# Nanobody mutations at the surface of an ASCH domain-containing protein

An isoleucine at the end of a loop in the target, an ASCH domain-containing protein, offers a binder two things at once: a hydrophobic side chain and a backbone open to hydrogen bonding. The nanobody (VHH) described here covers that loop and the nearby strands. All structures and outcomes below are computed, and none rests on a binding measurement.

Target sequence: MADKKEERRLVEGKYLMYKNRPLVREGNTICYGDMSEKCILVLEIISYKKVDGHEVPDTILIQIIDSKDPTRIIKQGTKEGLYDAFSMGVVWLDVALRQAD

Starting nanobody: QVQLQESGGGLVQPGGSLRLSCAASGFTFSSYNMYWVRQAPEKGLEWVSTITSNEGRTYYKDSVKGRFTVSRDNAKNTLYLQMNSLKPEDAAQYYCARGKGGNTINLENIYRGQGTQVTVSS

The two are predicted to dock like this:
Amino acid sequence: MADKKEERRLVEGKYLMYKNRPLVREGNTICYGDMSEKCILVLEIISYKKVDGHEVPDTILIQIIDSKDPTRIIKQGTKEGLYDAFSMGVVWLDVALRQAD
Amino acid sequence: QVQLQESGGGLVQPGGSLRLSCAASGFTFSSYNMYWVRQAPEKGLEWVSTITSNEGRTYYKDSVKGRFTVSRDNAKNTLYLQMNSLKPEDAAQYYCARGKGGNTINLENIYRGQGTQVTVSS
Repeated sequence: MADKKEERRLVEGKYLMYKNRPLVREGNTICYGDMSEKCILVLEIISYKKVDGHEVPDTILIQIIDSKDPTRIIKQGTKEGLYDAFSMGVVWLDVALRQAD
Repeated sequence: QVQLQESGGGLVQPGGSLRLSCAASGFTFSSYNMYWVRQAPEKGLEWVSTITSNEGRTYYKDSVKGRFTVSRDNAKNTLYLQMNSLKPEDAAQYYCARGKGGNTINLENIYRGQGTQVTVSS
């Protein structure tokens, strides 16, 4: 499962399921969520930094958007580090999904 | 075709104010979220602010909250950024931006203008 997860993320157009929601990366954009739910999480890698000679994602824009009206941004912010940004974004998504309209 | 033209930059002392404008044409301005991004020398593009289309909700990078105010005038197809209490760290080329693939922003795939330079020096 872990090897398939990484391989699928390296091939354009592939997705994986994480906690029962699709997770897809295309370039600097990462989408997480089921379009049948009221909102989804979108991460944008804004910048990279060097760590021990390697380029790693640095500043990430975190967006929770309405799945039926993509002009509606429910919540937005930034975080340094991709894992930290995803972790924060998942919390925001879960909160947004539990709230009444 | 999508066109964006920024103006209003200049040289200001720390603590000073500037108001940036962005004239938009070639698309239905009122239907799109609009963004301010900036680029300091030898750095990548950095998101600064977002204003949503019809609802006018605003979002800011933490370091500019309380100092910058984004607004839009849909009748004039114009986006604004009021910048108060400017700091040397705010010096950058400022661009207004629109997403190419949708209403979210992907900084590798945006429409933007030529930008306007903001310089903050004592």

Numbering runs sequentially along each chain, with no antibody scheme. Mutations are always in the binder, and target residues are labelled as such. Each variant is compared with the parent sequence, meaning the best design up to that point.

## CDR2 and the neighbouring loops

Once S53T/Y59Q/I105V is in the sequence, predicted affinity is lower. In the parent sequence, Y59 of CDR2 hydrogen-bonds to the backbone of target I73 and lies against target I73 and Q76, while S53 and I105 only graze the surface. The variant has no reliable modelled placement. Losing the aromatic ring is a plausible cause, but the three mutations cannot be separated.

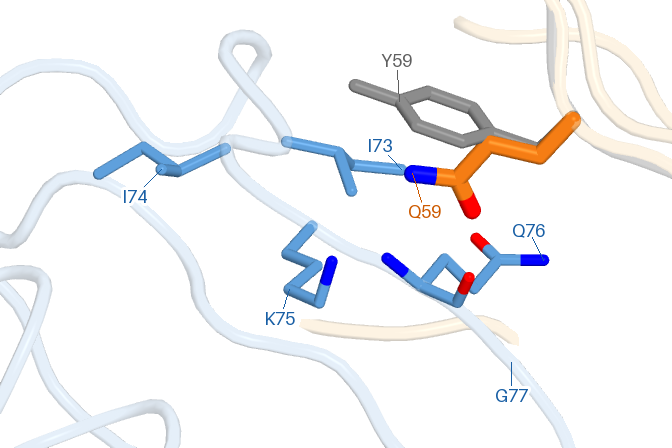
Y59Q laid onto the parent pose near target I73, K75 and Q76, with the old side chain gray, the new one orange and target residues blue. In every panel, a dashed line is a polar contact in that particular model; the text goes by what most predictions agree on, which may be fewer bonds.

With T50Q on the binder, computed affinity decreases relative to the parent sequence. T50, in CDR2, hydrogen-bonds to target Q76. Glutamine can also form hydrogen bonds, but may be too long for this spacing; the variant's pose is too uncertain to tell.

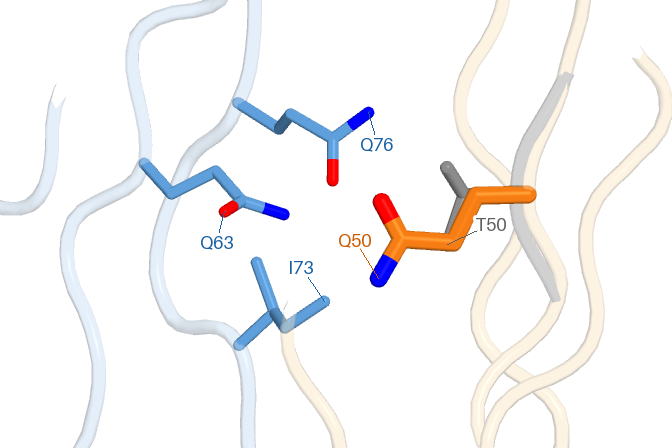
T50Q laid onto the parent pose beside target Q63, I73 and Q76.

What Y59R produces is weaker predicted binding. A flexible, positively charged chain replaces the ring resting on target I73 and Q76, and no dependable pose emerges. Arginine probably covers this patch less well, and its charge may be unwelcome near target K75.

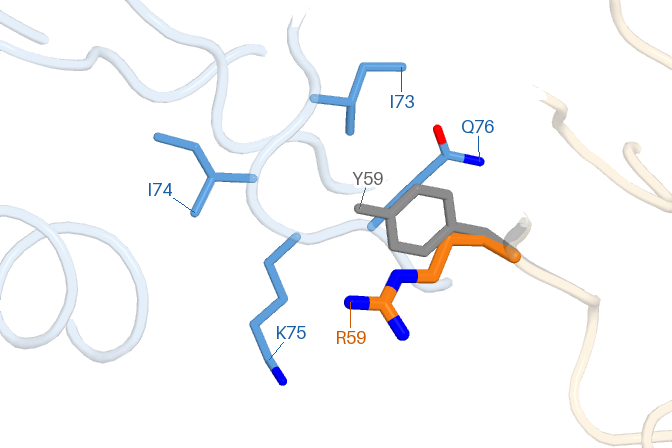
Y59R on the parent pose, with target residues I73 to Q76.

Versus the parent sequence, N33D/R57T/N106Y is expected to be the weaker binder. It alters two hydrogen-bonding residues: N33 in CDR1, which reaches the backbone of target T71, and N106 in CDR3, which reaches target T29. Removing the positive charge of R57 from beside target R72 could ease repulsion, but any such benefit is hidden in this combination, whose placement is uncertain.

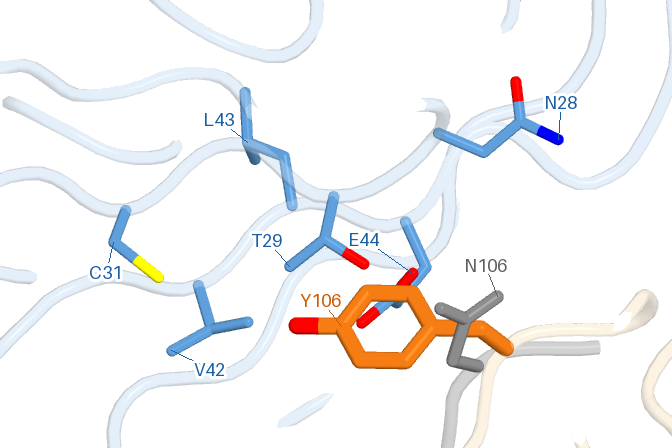
N106Y laid onto the parent pose near target N28, T29 and E44.

Once T50V is in place, modelled affinity is lower. Valine has nearly the shape of threonine but lacks the hydroxyl that bonds to target Q76, and the complex is not confidently predicted. Together with T50Q, this suggests that the position needs a polar group on a short side chain.

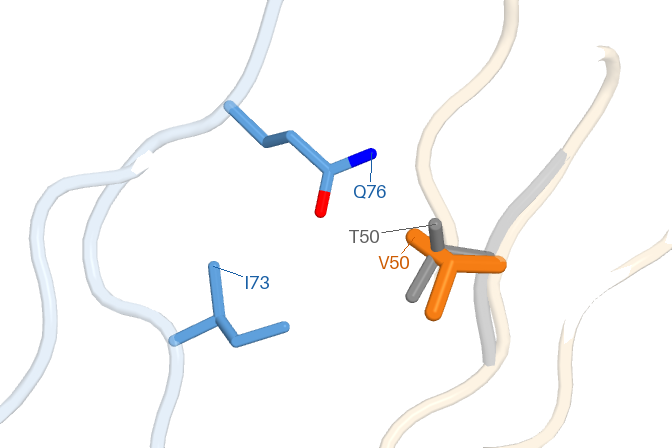
T50V on the parent pose, next to target I73 and Q76.

With T52E on the binder, predicted affinity increases greatly, and this variant becomes the parent sequence. T52 in CDR2 simply rests against target I73, whereas E52 hydrogen-bonds to that residue's backbone. The longer side chain presumably brings its carboxylate within reach of the backbone NH, and nearby target R72 may make a negative charge comfortable. The gain comes despite the loss of a contact between binder T104 and target I65.

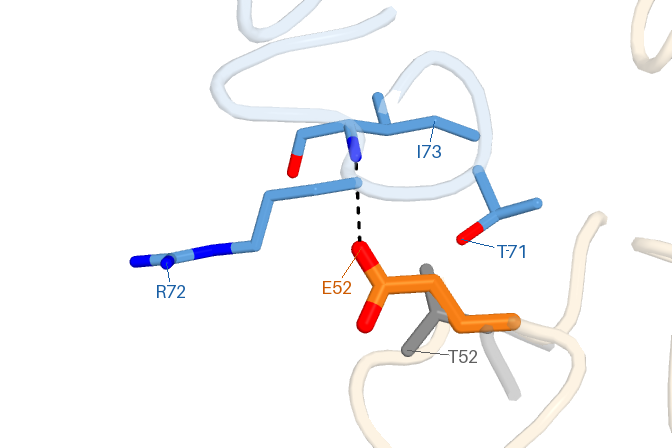
T52E beside target T71, R72 and I73.

## CDR3 and CDR2 along the target strands

What S53N/I105L/E108R produces is much weaker predicted binding. All three original residues make only glancing contact: S53 with target T71, I105 with target E44, I46 and L61, and E108 with target N28. The variant cannot be placed reliably, and such light contacts do not explain so large a loss.

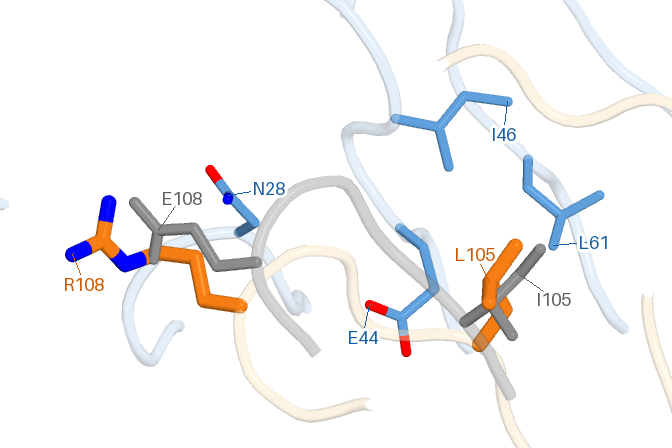
I105L and E108R with target N28, E44, I46 and L61.

Versus the parent sequence, Y59F is predicted to be by far the stronger binder, and it is carried forward. Removing the hydroxyl gives up a hydrogen bond to the backbone of target I73, but the ring keeps its contacts with target I73 and Q76 and adds target K75. With E52 already engaging that backbone, the hydroxyl may be redundant, and the ring may settle better without it.

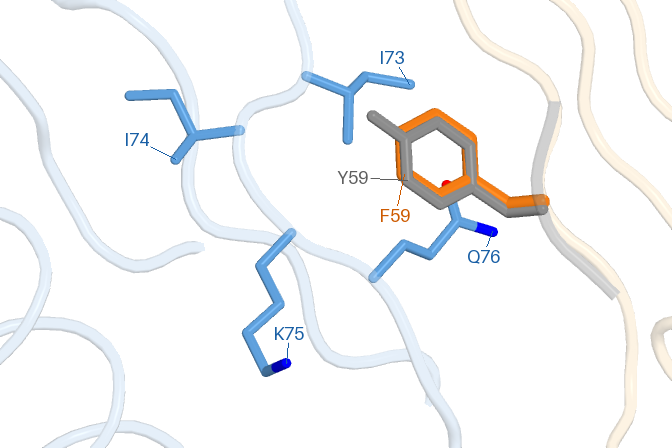
Y59F against target I73, I74, K75 and Q76.

Once T104S is in the sequence, computed affinity is much lower. In the current parent sequence, T104 of CDR3 leans on target E44 and hydrogen-bonds to target Q63. Serine still touches target E44 but now bonds to it in place of target Q63. The threonine methyl may help aim the hydroxyl at the more useful partner.

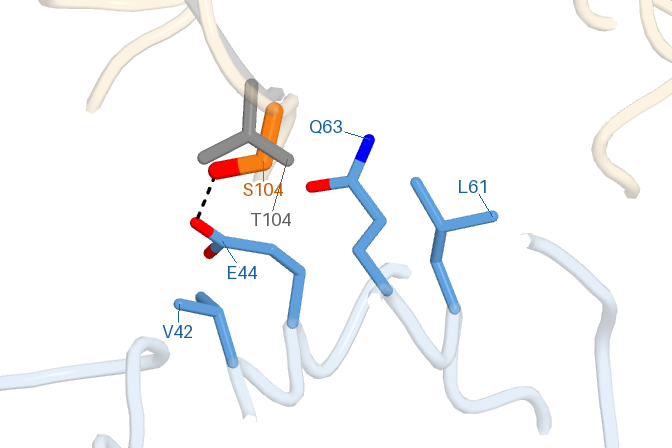
T104S among target V42, E44, L61 and Q63.

With E52N on the binder, expected affinity decreases. The shorter, neutral asparagine touches target I73 without bonding to its backbone. Two other hydrogen bonds of the parent sequence also disappear, from R57 to the same backbone and from E108 to target N28. A new contact between F59 and target I74 apparently does not compensate.

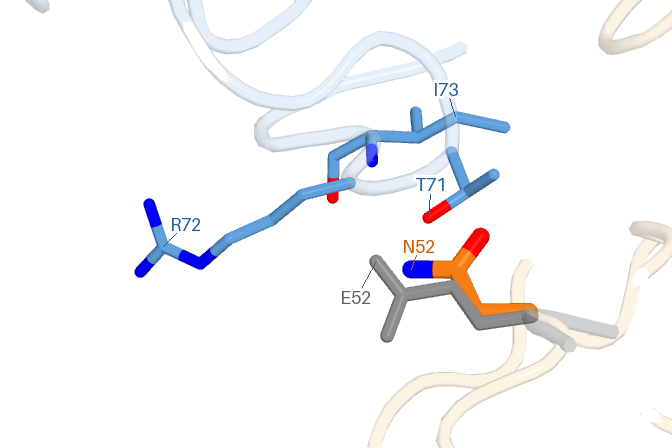
E52N next to target T71, R72 and I73.

What I105H produces is far weaker modelled binding. I105 in CDR3 only brushes target E44 and L61, so its direct contacts hardly account for the drop, and the variant yields no trustworthy pose. A polar ring may fit poorly here, or isoleucine may help to shape the binder's loop.

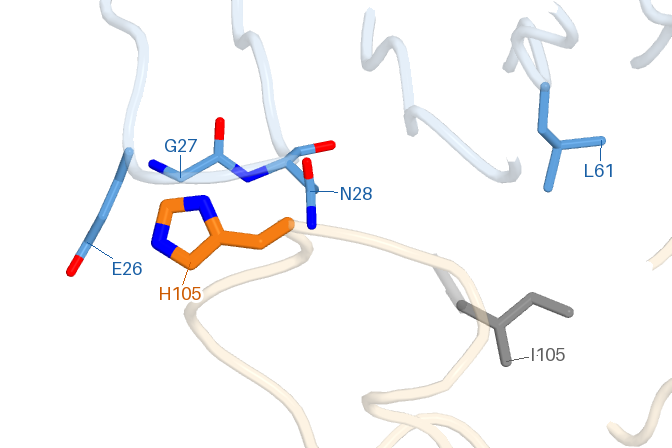
I105H laid onto the parent pose, with target E26, G27, N28 and L61.

Versus the parent sequence, T104M is expected to be a much weaker binder. Methionine lies against target E44 and extends to target L61, but the hydrogen bond to target Q63 is gone. Both single mutations at position 104 lose that bond, which suggests it is worth more than added hydrophobic contact.

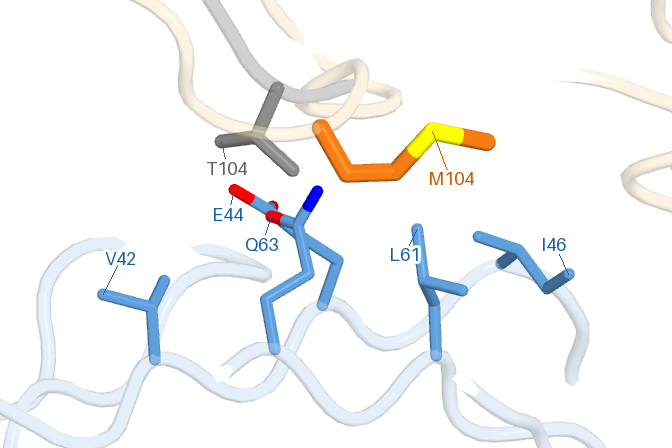
T104M near target E44, I46, L61 and Q63.

Once E52Y is introduced, predicted affinity is much lower. The nanobody adopts a different pose, in which Y52 touches and hydrogen-bonds to target E44, and this position's bond to the backbone of target I73 is lost. The bulky ring probably cannot stand in for glutamate in the original arrangement.

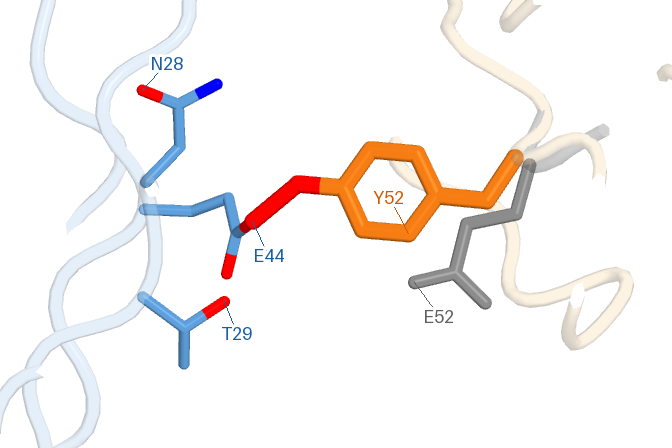
E52Y with the old binder laid onto the new pose, near target N28, T29 and E44.

## The CDR3 flank and the patch under position 59

With Y35T/F59V/L107V on the binder, computed affinity falls steeply. Three interface side chains shrink together. Y35 in CDR1 hydrogen-bonds to target Q63, and F59 covers target I73, K75 and Q76. L107 in CDR3 sits against target I46 and Y48 while pairing backbone to backbone with target I45. The smaller residues probably fall short of these partners, though the pose is unresolved and no single mutation can be blamed.

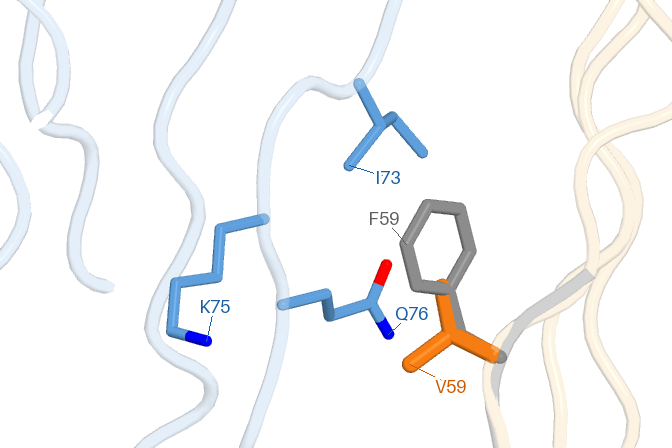
F59V on the parent pose, beside target I73, K75 and Q76.

What E108Q produces is much weaker predicted binding. E108 in CDR3 hydrogen-bonds to target N28. Glutamine keeps the size but drops the charge, and the variant has no well-defined pose. A carboxylate may be the better acceptor for the target's asparagine, although one bond is a thin explanation for a change this large.

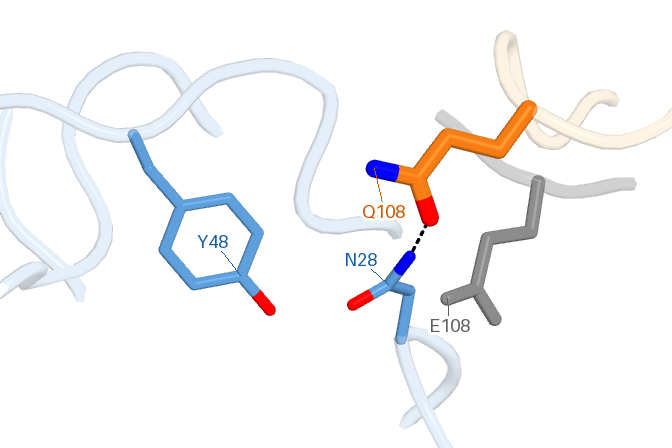
E108Q with target N28 and Y48.

Versus the parent sequence, N54S/F59Y/N103Y is modelled as a far weaker binder. Position 54 in CDR2 has no consistent target contact either way. Y59 regains its bond to the backbone of target I73 but loses target K75, and position 103 in CDR3 shifts from target T71 to target P70. The result agrees with the earlier preference for F59, though the other mutations may contribute.

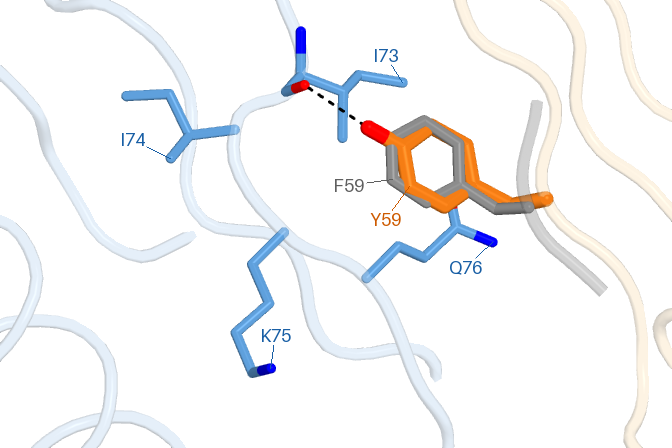
F59Y alongside target residues I73 to Q76.

Once E55G/T104S/L107I is in the sequence, predicted affinity is higher, and all three mutations pass into the parent sequence. Position 55 in CDR2 makes no lasting target contact before or after. I107 keeps leucine's contacts with target I45, I46 and Y48 and adds target N28. S104 now hydrogen-bonds to both target E44 and Q63, whereas T104S alone loses the latter bond. That difference may explain why serine is tolerated here, but the gain belongs to the combination.

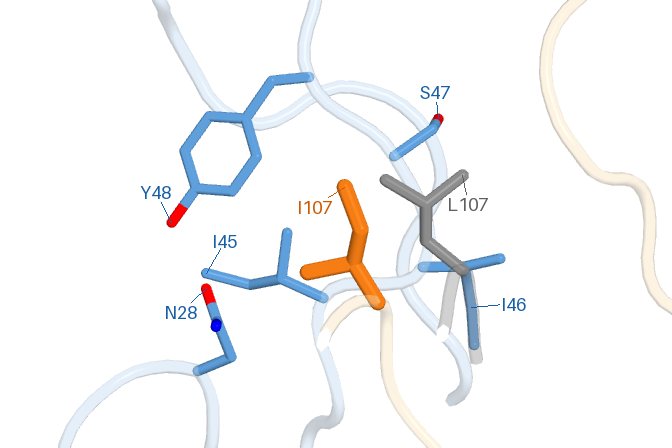
L107I among target N28, I45, I46 and Y48.

With E108R on the binder, expected affinity decreases relative to the new parent sequence. The hydrogen bond to target N28 gives way to a faint touch from the longer, positive arginine. As with E108Q, the likely reading is that this position prefers an acidic acceptor.

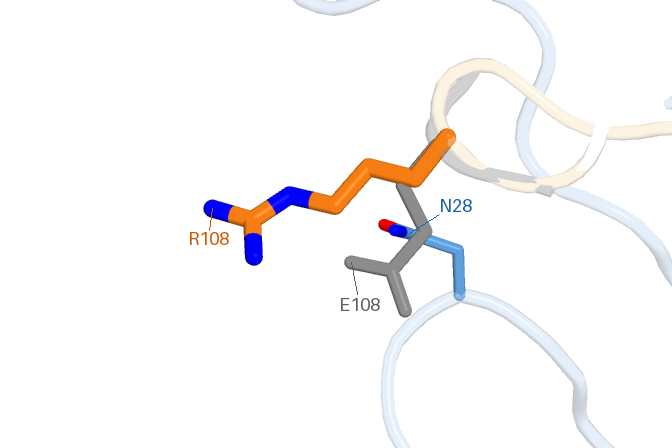
E108R beside target N28.

## The interface as a whole

The best design carries T52E/E55G/Y59F/T104S/L107I. It is predicted to bind far better than the starting nanobody, and its interface is modelled with confidence.

Final sequence: QVQLQESGGGLVQPGGSLRLSCAASGFTFSSYNMYWVRQAPEKGLEWVSTIESNGGRTFYKDSVKGRFTVSRDNAKNTLYLQMNSLKPEDAAQYYCARGKGGNSINIENIYRGQGTQVTVSS

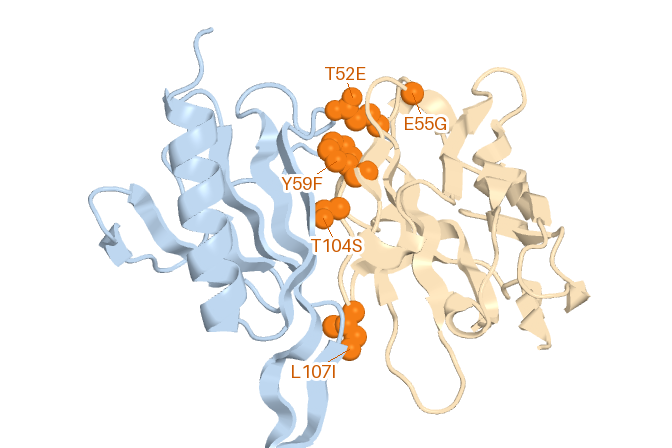
The final complex, with the target pale blue, the binder pale orange and side chains that differ from the start as orange spheres.

Around target I73, the predictions favor glutamate at binder position 52 to bond with the backbone, phenylalanine at 59 to cover target I73, K75 and Q76, and threonine at 50 to bond with target Q76. These preferences have the clearest support, since single mutations isolate them. In the model, N33 also bonds to the backbone of target T71 and Y35 to target Q63, while framework W47 spreads over target L61 and Q76 to T78.

In CDR3, the predictions favor a small hydroxyl residue at 104 that keeps its bond to target Q63, isoleucine at 105, leucine or isoleucine at 107 against target I46 and Y48, and glutamate at 108 for target N28. N106 adds hydrogen bonds to target T29 and E44.

The predictions disfavor glutamine or valine at 50, asparagine or tyrosine at 52, loss of the ring at 59, methionine at 104, histidine at 105, and removal or reversal of the charge at 108.